The binder covers a patch of loops and short helical stretches on a TFIIB-like protein from Streptomyces, where acidic side chains lie among arginines, cysteines and exposed hydrophobic groups. Nothing here is measured: structures and outcomes alike are computed predictions.

The target sequence is: MIWCPRCDQGWIIPARVLGRSDTFLLCRECDTVWVDCEPHAGPPFLILEEYLARFGLDGLWSNIELLDRSPDA

The starting design, an 81-residue minibinder, is: QLMYRRTVEEGPNGPIYRINLYDDGEEVDAVALIYFDPKEGVWRVEVDVEGREEVRTAPSRDEARQIARDTLYLMYKAARQ

Co-folded model of the target and the binder:
């Protein structure tokens, strides 16, 4: 597990857009998204709302599947 | 851009989780509380956005966290329209 370098509040987990094969890394606490790169504190990064908008979706967690449900913190 | 910040405090029936919302780095009037209700045997979610309140329940902490975060999102977006 990777600790989020942007918010310092939680773990980064893999997630997938529901109904698609697109996967990304997501900080559960601040909604930061990294696609095809290692998590890092500075740009480039996306926020979940911004990433899901590329698929015509609202920035809702109900539009994604979390692939790792490791400890809540 | 919306960013969420979670904190936790000890409450009388276990941890109480709080989610605060930031819009472009500024804290906005939107908060969610998540805690276990031992009388009902469920997780309770209380969301307050600009004085509007919603109360939801969930069977698990993970589901409550998702409900809380998405309810915050939807209520805040509605308030900004």
């Amino acid at each position: 597990m990777i600790w989020c370098p942007r918010c310092d509040q939680g773990w980064i987990i893999p997630a997938r857009v529901l109904g698609r094969s697109d996967t990304f890394l997501l900080c559960r606490e601040c909604d930061t998204v990294w696609v095809d790169c290692e998590p890092h504190a500075g740009p480039p990064f996306l926020i979940l709302e911004e990433y899901l908008a590329r698929f015509g979706l609202d920035g809702l967690w109900s539009n994604i599947e979390l692939l790792d449900r490791s400890p809540d913190a | 851009q919306l960013m969420y910040r979670r904190t936790v405090e000890e409450g009388p029936n276990g941890p109480i989780y709080r989610i605060n919302l930031y819009d472009d780095g500024e804290e906005v009037d939107a908060v969610a509380l998540i805690y276990f209700d031992p009388k009902e045997g469920v997780w309770r979610v209380e969301v307050d956005v600009e004085g509007r309140e919603e109360v939801r329940t969930a069977p698990s902490r993970d589901e409550a966290r998702q409900i809380a975060r998405d309810t915050l999102y939807l209520m805040y977006k509605a308030a900004r329209q």

The binder's first strand lies against target Gln9 and Glu29 to Asp31, while its helix runs from target Asp72 and Arg28, past Trp61 and Leu60, to Glu49. Each step mutates the running best, initially the starting design, and only improvements are carried forward.

## Step 1: M3R

What is the predicted net effect on binding when the running best acquires M3R? Essentially none, so the mutation is not kept. Binder Met3, in the first strand, rests against target Cys30. Arginine preserves that contact but brings a positive charge near target Arg6, apparently at little net cost.

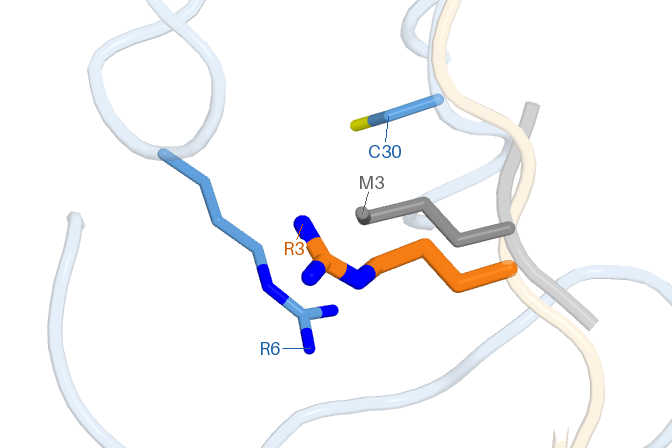
M3R beside target Arg6 and Cys30, with the old side chain gray, the new one orange and target residues blue. These views use one predicted model apiece and draw its polar contacts as dashes; the discussion ignores those that don't recur across predictions.

## Step 2: Q1M+D70V

If Q1M+D70V were made, would predicted binding suffer? Yes, it would. At the binder's N-terminus, methionine trades contact with target Ile47 and a hydrogen bond to Glu50 for contact with Phe45. In the helix, valine touches target Gly59 and Leu60 but cannot reproduce binder Asp70's hydrogen bonds to the backbone of target Trp61 and Ser62. The binder shifts, and either mutation could be responsible.

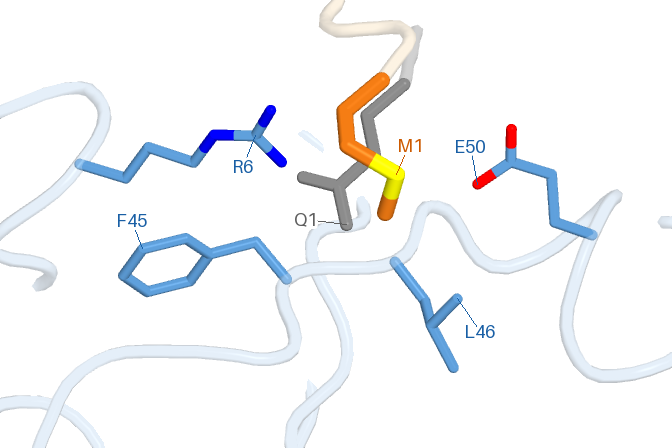
Q1M near target Phe45 and Glu50, with the old binder laid onto the new pose.

## Step 3: Q66E

How does predicted affinity change with Q66E? It holds steady, and the mutation is set aside. Glutamine and glutamate are similar in shape, and both lie against target Trp61 from this helix position, suggesting that the contact cares little about the added charge.

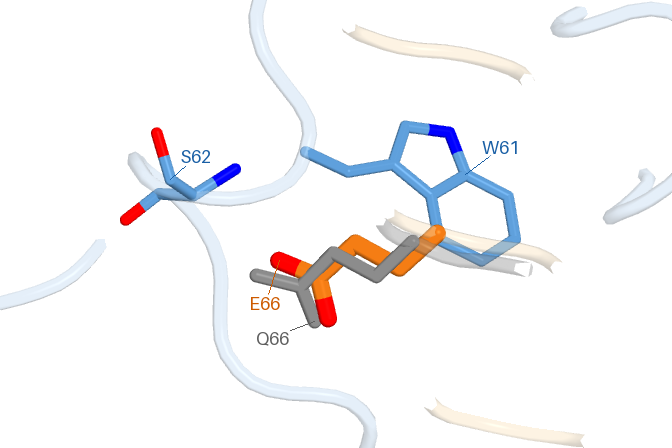
Q66E beside target Trp61 and Ser62.

## Step 4: I16V

Is the I16V variant predicted to be better, worse or tied? Tied, so the running best stands. Neither side chain at this second-strand position makes lasting contact with the target, which probably explains why removing a carbon matters so little.

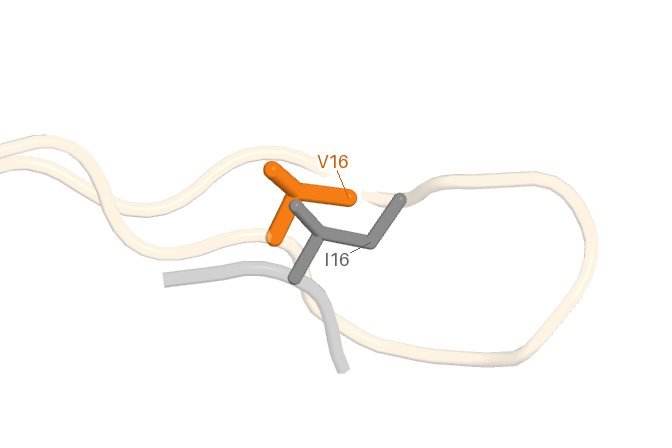
I16V, with no target residue close enough to draw.

## Step 5: Y73H

Should Y73H give a better, worse or equivalent binder? An equivalent one, by prediction, and it is not kept. Binder Tyr73, in the helix, sits against target Glu49, Gly59 and Leu60 and hydrogen-bonds to the Gly59 backbone. Histidine loses the bond but keeps the packing, so the ring may matter more than the hydroxyl.

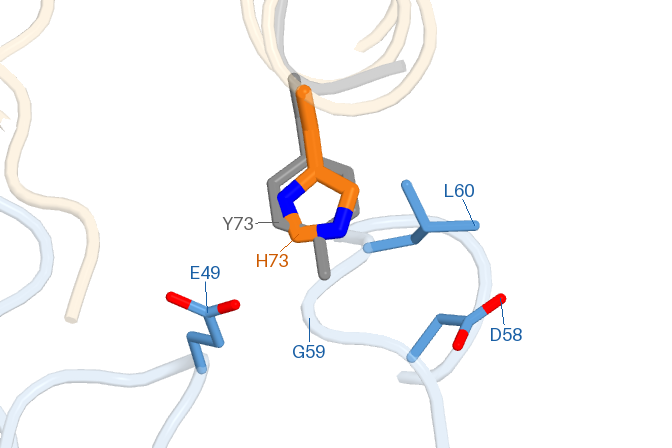
Y73H among target Glu49, Gly59 and Leu60.

## Step 6: Y17H

Does Y17H improve predicted binding, or is it a liability? It improves it, and this variant becomes the running best. Neither residue at this second-strand position holds a steady target contact. Elsewhere, binder Asp62 gains a salt bridge to target Arg69, while binder Arg6 loses a backbone hydrogen bond to target Gln9 and its packing against Glu29. These indirect changes do not clearly explain the gain.

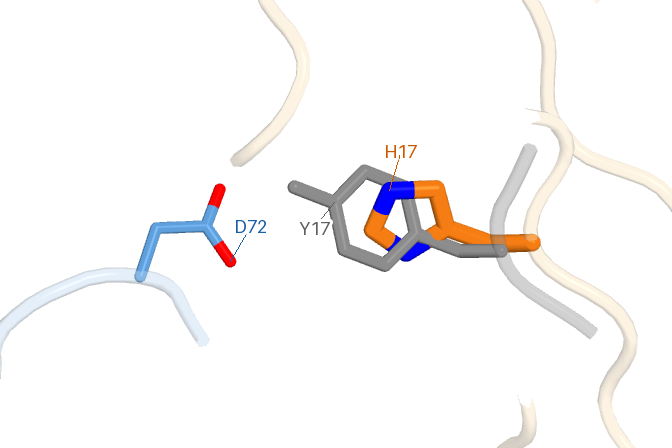
Y17H with target Asp72.

## Step 7: R69K+D70L

What net effect on binding is expected from R69K+D70L? A net loss. Binder Arg69, in the helix, pairs with target Asp31, hydrogen-bonds to the Gly59 backbone and leans on Trp61. Lysine keeps the salt bridge but turns to the backbone of target Arg28 and Glu29. Next door, leucine forfeits the hydrogen bonds to target Trp61 and Ser62, and the binder moves. A looser hold on that stretch of backbone is a plausible cause, though the two effects cannot be separated.

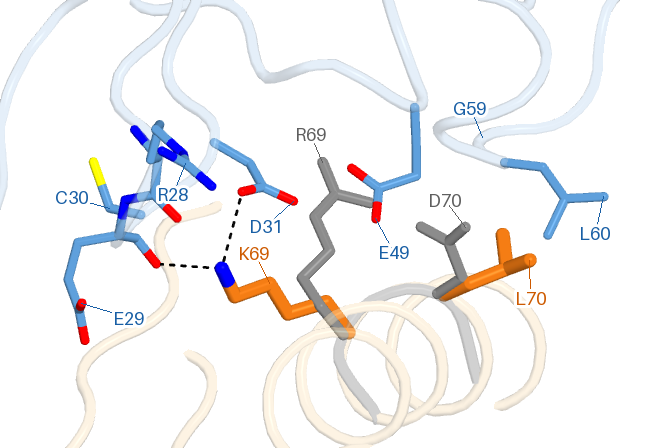
R69K+D70L near target Arg28 to Asp31, Gly59 and Leu60, with the old binder laid onto the new pose.

## Step 8: R6H

Would modelled binding suffer under R6H? Yes. Binder Arg6, in the first strand, forms a salt bridge with target Glu29. Histidine still touches and hydrogen-bonds to that residue, but a mostly neutral ring seems a poor substitute for a full charge. The bridge from binder Asp62 to target Arg69 also disappears.

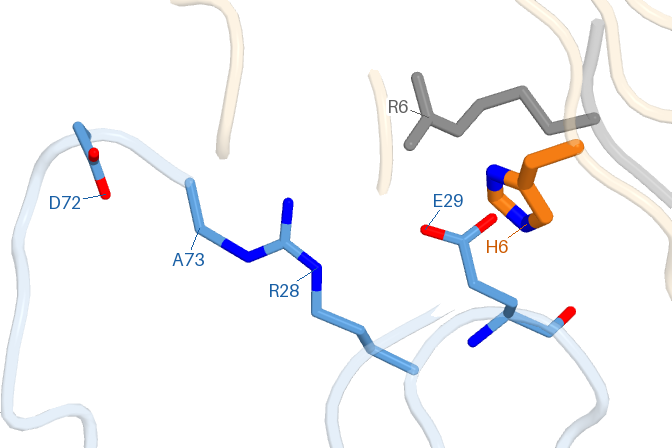
R6H near target Arg28, Glu29 and Asp72.

## Step 9: R5F+E54L

What happens to predicted affinity with R5F+E54L? It falls sharply. Binder Arg5, in the first strand, touches target Gln9, whereas phenylalanine meets Asp31 in a shifted pose. Binder Gln1, Met3 and Tyr4 lose their respective packing against target Ile47, Cys30 and Asp31, and new contacts from binder Leu2 and Thr7 apparently fail to compensate. Binder position 54, in the fifth strand, has no stable target contact either way, but this pairing cannot rule out an indirect effect.

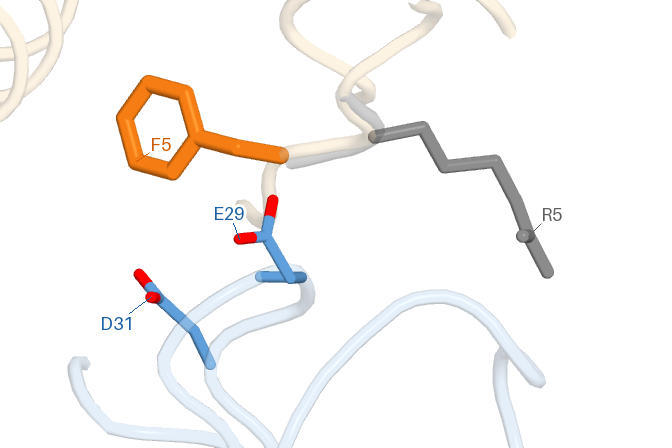
R5F near target Glu29 and Asp31, with the old binder laid onto the new pose.

## Step 10: D70E

Better, worse or a tie: what is the prediction for D70E? Far worse. Binder Asp70 fits against target Leu60 and Trp61 and hydrogen-bonds to the backbone of Trp61 and Ser62. Glutamate has the same charge yet keeps none of this, and binder Arg69 and Leu74 also lose contacts with target Gly59 and Leu60. The extra carbon probably carries the carboxylate past the spot where backbone amides can meet it.

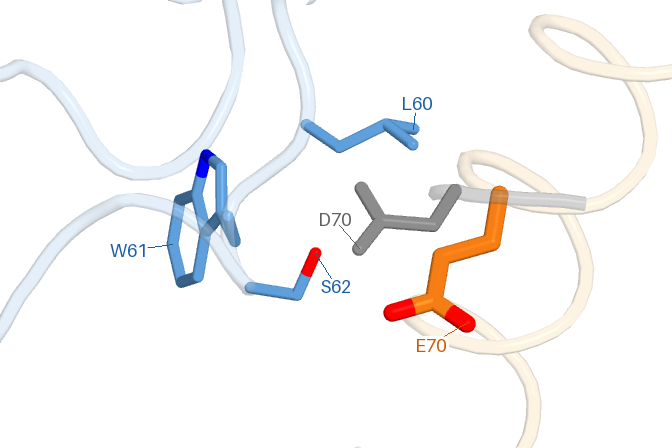
D70E beside target Leu60, Trp61 and Ser62.

## Step 11: Q66R+R69A

Is Q66R+R69A computed to be a better, worse or equivalent binder? A much worse one. The new arginine at binder position 66 still lies against target Trp61. Alanine at 69 only grazes that ring and loses both the salt bridge to target Asp31 and the bond to Gly59. That loss is the likelier cause, although it is not isolated, and an arginine one helical turn away does not take over the job.

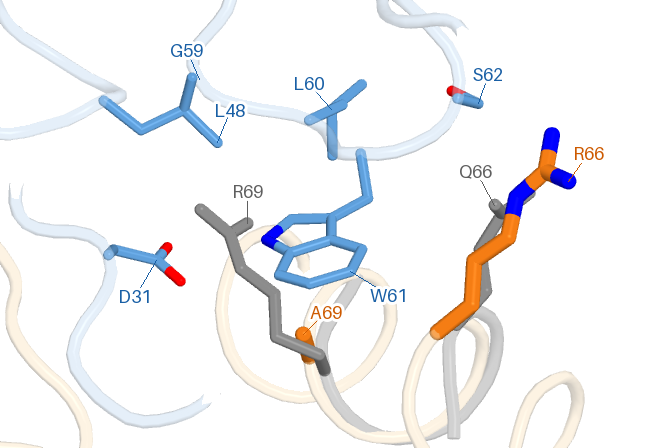
Q66R+R69A near target Asp31, Gly59 and Trp61.

## Step 12: R5F

Is R5F alone expected to help binding, or to be a liability? It is a liability. Phenylalanine again trades target Gln9 for Asp31, the binder shifts, and its Gln1, Met3 and Tyr4 lose the same packing as in step 9. R5F is therefore enough to disturb the strand, while the larger loss in step 9 suggests that E54L adds harm in that pairing.

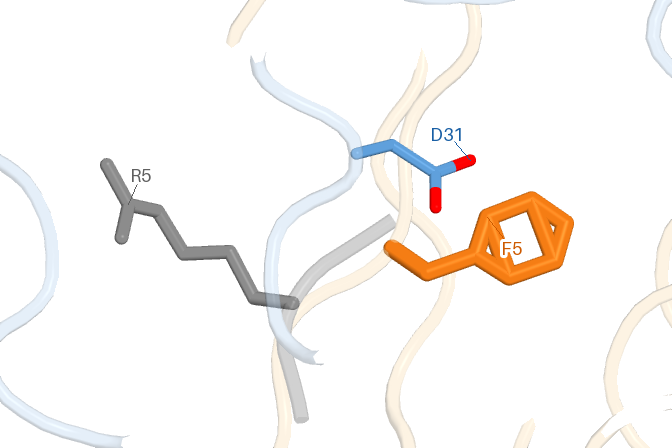
R5F beside target Asp31, with the old binder laid onto the new pose.

## Step 13: R69E

What is the net effect of R69E on predicted binding? A large loss. The binder can no longer be placed reliably, so no new contacts can be described. The mutation puts an acid where arginine pairs with target Asp31, probably replacing attraction with repulsion, and glutamate cannot donate arginine's hydrogen bond to target Gly59.

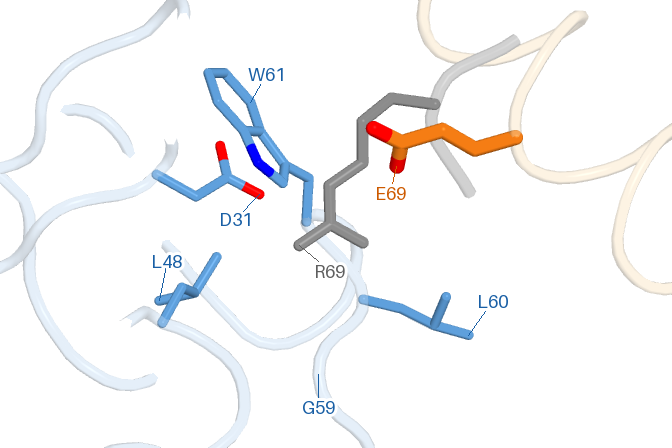
R69E with target Asp31, Gly59 and Trp61.

## Step 14: R6V+R61I

If R6V+R61I were made, would predicted binding suffer? Yes, severely. Valine in the first strand touches target Glu29 but cannot form a salt bridge, and isoleucine in the helix gives up binder Arg61's bridge to target Asp72. Binder Asp62 also parts from target Arg69. Lost charge pairing fits step 8, though each mutation's share is unknown.

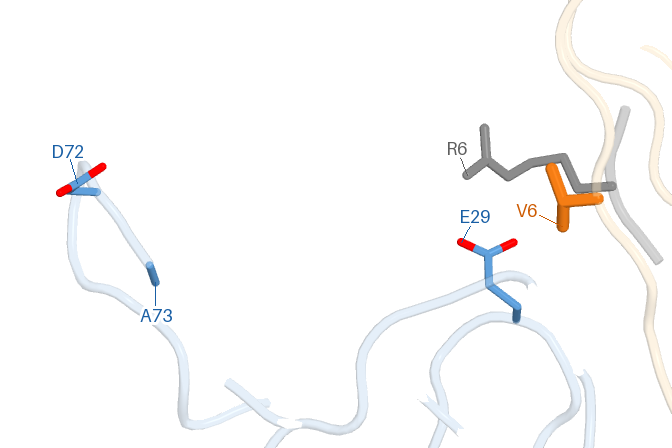
R6V near target Glu29, Asp72 and Ala73.

## Step 15: R65Y

How does predicted affinity respond to R65Y? It drops steeply. From the helix, binder Arg65 bridges target Glu29 and Asp72, despite the nearby positive charge of target Arg28. Tyrosine hydrogen-bonds to Glu29 and the Arg28 backbone and reaches target Trp61, but neutral contacts seem unable to replace a cation between these acids.

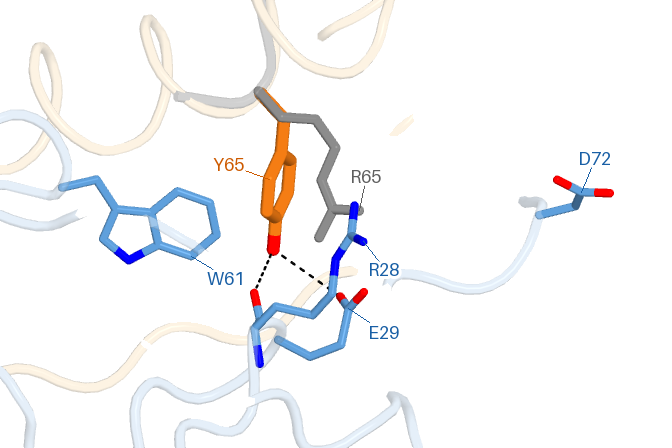
R65Y among target Arg28, Glu29, Trp61 and Asp72.

## Step 16: Y73K+K77H

Does the prediction rate Y73K+K77H as better, worse or tied? Far worse. The variant has no dependable placement on the target. The mutations remove the helix's ring over target Glu49, Gly59 and Leu60, along with the salt bridge from binder Lys77 to Glu49. Either loss may matter; unlike histidine in step 5, lysine at position 73 offers no ring.

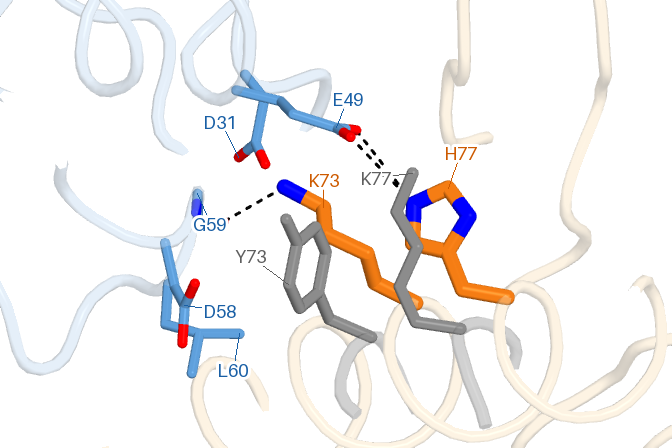
Y73K+K77H with target Glu49, Gly59 and Leu60.

## Step 17: M3F+D62E

Does M3F+D62E make a better, worse or equivalent binder in the model? A far better one, which becomes the running best. Where binder Met3 touches only target Cys30, phenylalanine spreads across Arg6, Cys7 and Cys30. In the helix, binder Glu62 keeps the bridge to target Arg28, loses the one to target Arg69 and sits near the like-charged Asp72. Binder Gln1, Tyr4 and Arg65 gain contacts too. The ring's broader packing is an appealing explanation, but neither mutation is tested alone.

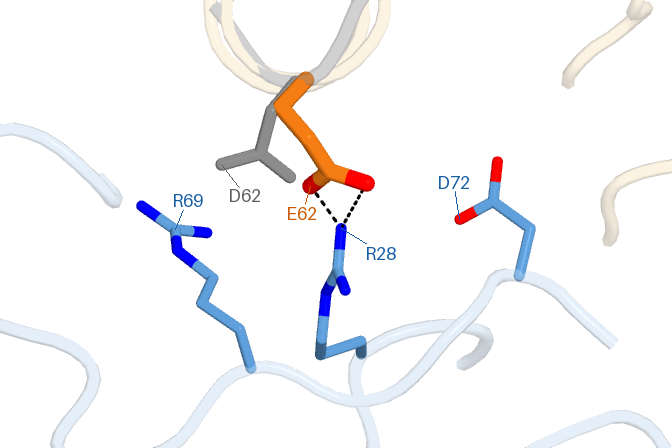
D62E near target Arg28, Arg69 and Asp72.

## Step 18: Y4K+E62K

Does Y4K+E62K improve predicted binding, or is it a liability? It is a serious liability. In the first strand, lysine exchanges binder Tyr4's packing against target Cys30 and Asp31 for a salt bridge to Asp31. In the helix, lysine touches target Asp72 but loses the bridge to Arg28. Binder Arg65, Arg69 and Tyr73 also lose hydrogen bonds, so the damage appears to spread, whichever mutation starts it.

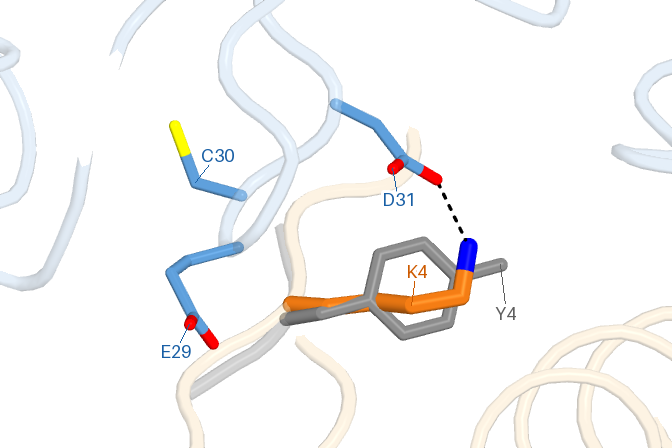
Y4K beside target Glu29, Cys30 and Asp31.

## Step 19: Q66M+L72F

What net change in binding is computed for Q66M+L72F? None to speak of, so the running best stands. Both sites are in the helix. Methionine lies against target Trp61 as glutamine does, and neither residue at binder position 72 engages the target steadily. An added contact between binder Arg65 and target Asp72 brings no evident benefit.

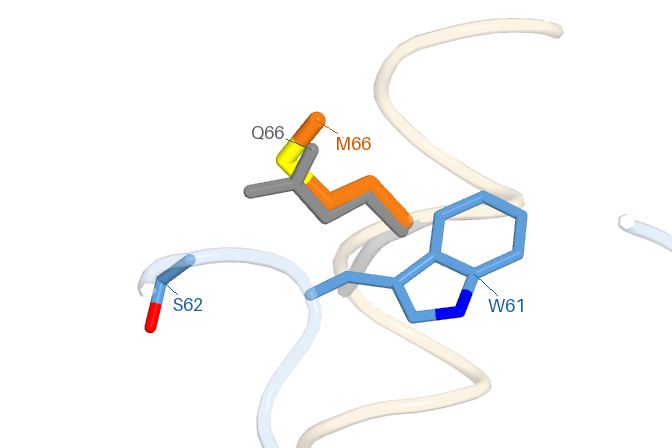
Q66M beside target Trp61 and Ser62.

## The best design and what the target wants

The best design comes from step 17 and carries M3F+Y17H+D62E. It is predicted to bind far better than the start, with a confidently modelled interface.

Its sequence is: QLFYRRTVEEGPNGPIHRINLYDDGEEVDAVALIYFDPKEGVWRVEVDVEGREEVRTAPSREEARQIARDTLYLMYKAARQ

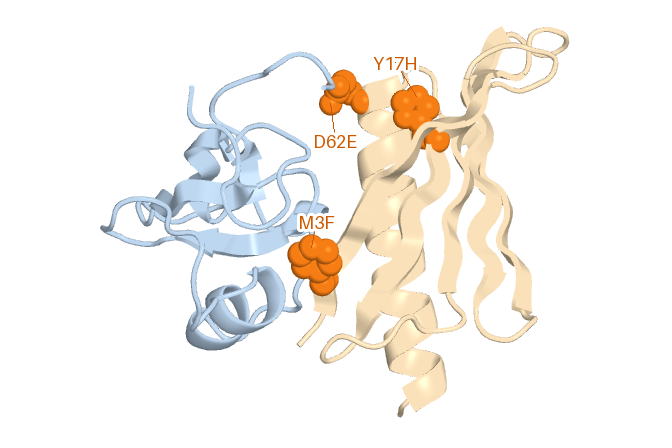
The whole final complex, with the target pale blue, the binder pale orange and side chains that differ from the start as orange spheres.

The predictions favor positive side chains facing the target's acids. The clearest cases are binder Arg69 at target Asp31, binder Arg65 between target Glu29 and Asp72, and binder Arg6 at target Glu29. Binder Arg61 and Lys77 fit the pattern, though they are changed only in pairs. At binder position 70 the preference is for aspartate, whose short reach appears to suit the backbone of target Trp61 and Ser62.

Around these polar anchors, the favored design places rings at binder positions 3 and 4, over target Cys30, and at 73, over target Gly59 and Leu60, where histidine does about as well as tyrosine. It also keeps an acid at binder position 62, facing target Arg28. Binder Phe3 and Glu62 are supported as a pair, and His17 helps for reasons the contacts leave unclear. Binder positions 16, 66 and 72 show some tolerance.

The predictions argue against removing or reversing the anchoring charges, lengthening binder Asp70 or making it hydrophobic, and putting phenylalanine at binder position 5. They also favor preserving the pose: every variant here that settles into a shifted position fares worse, despite picking up new contacts.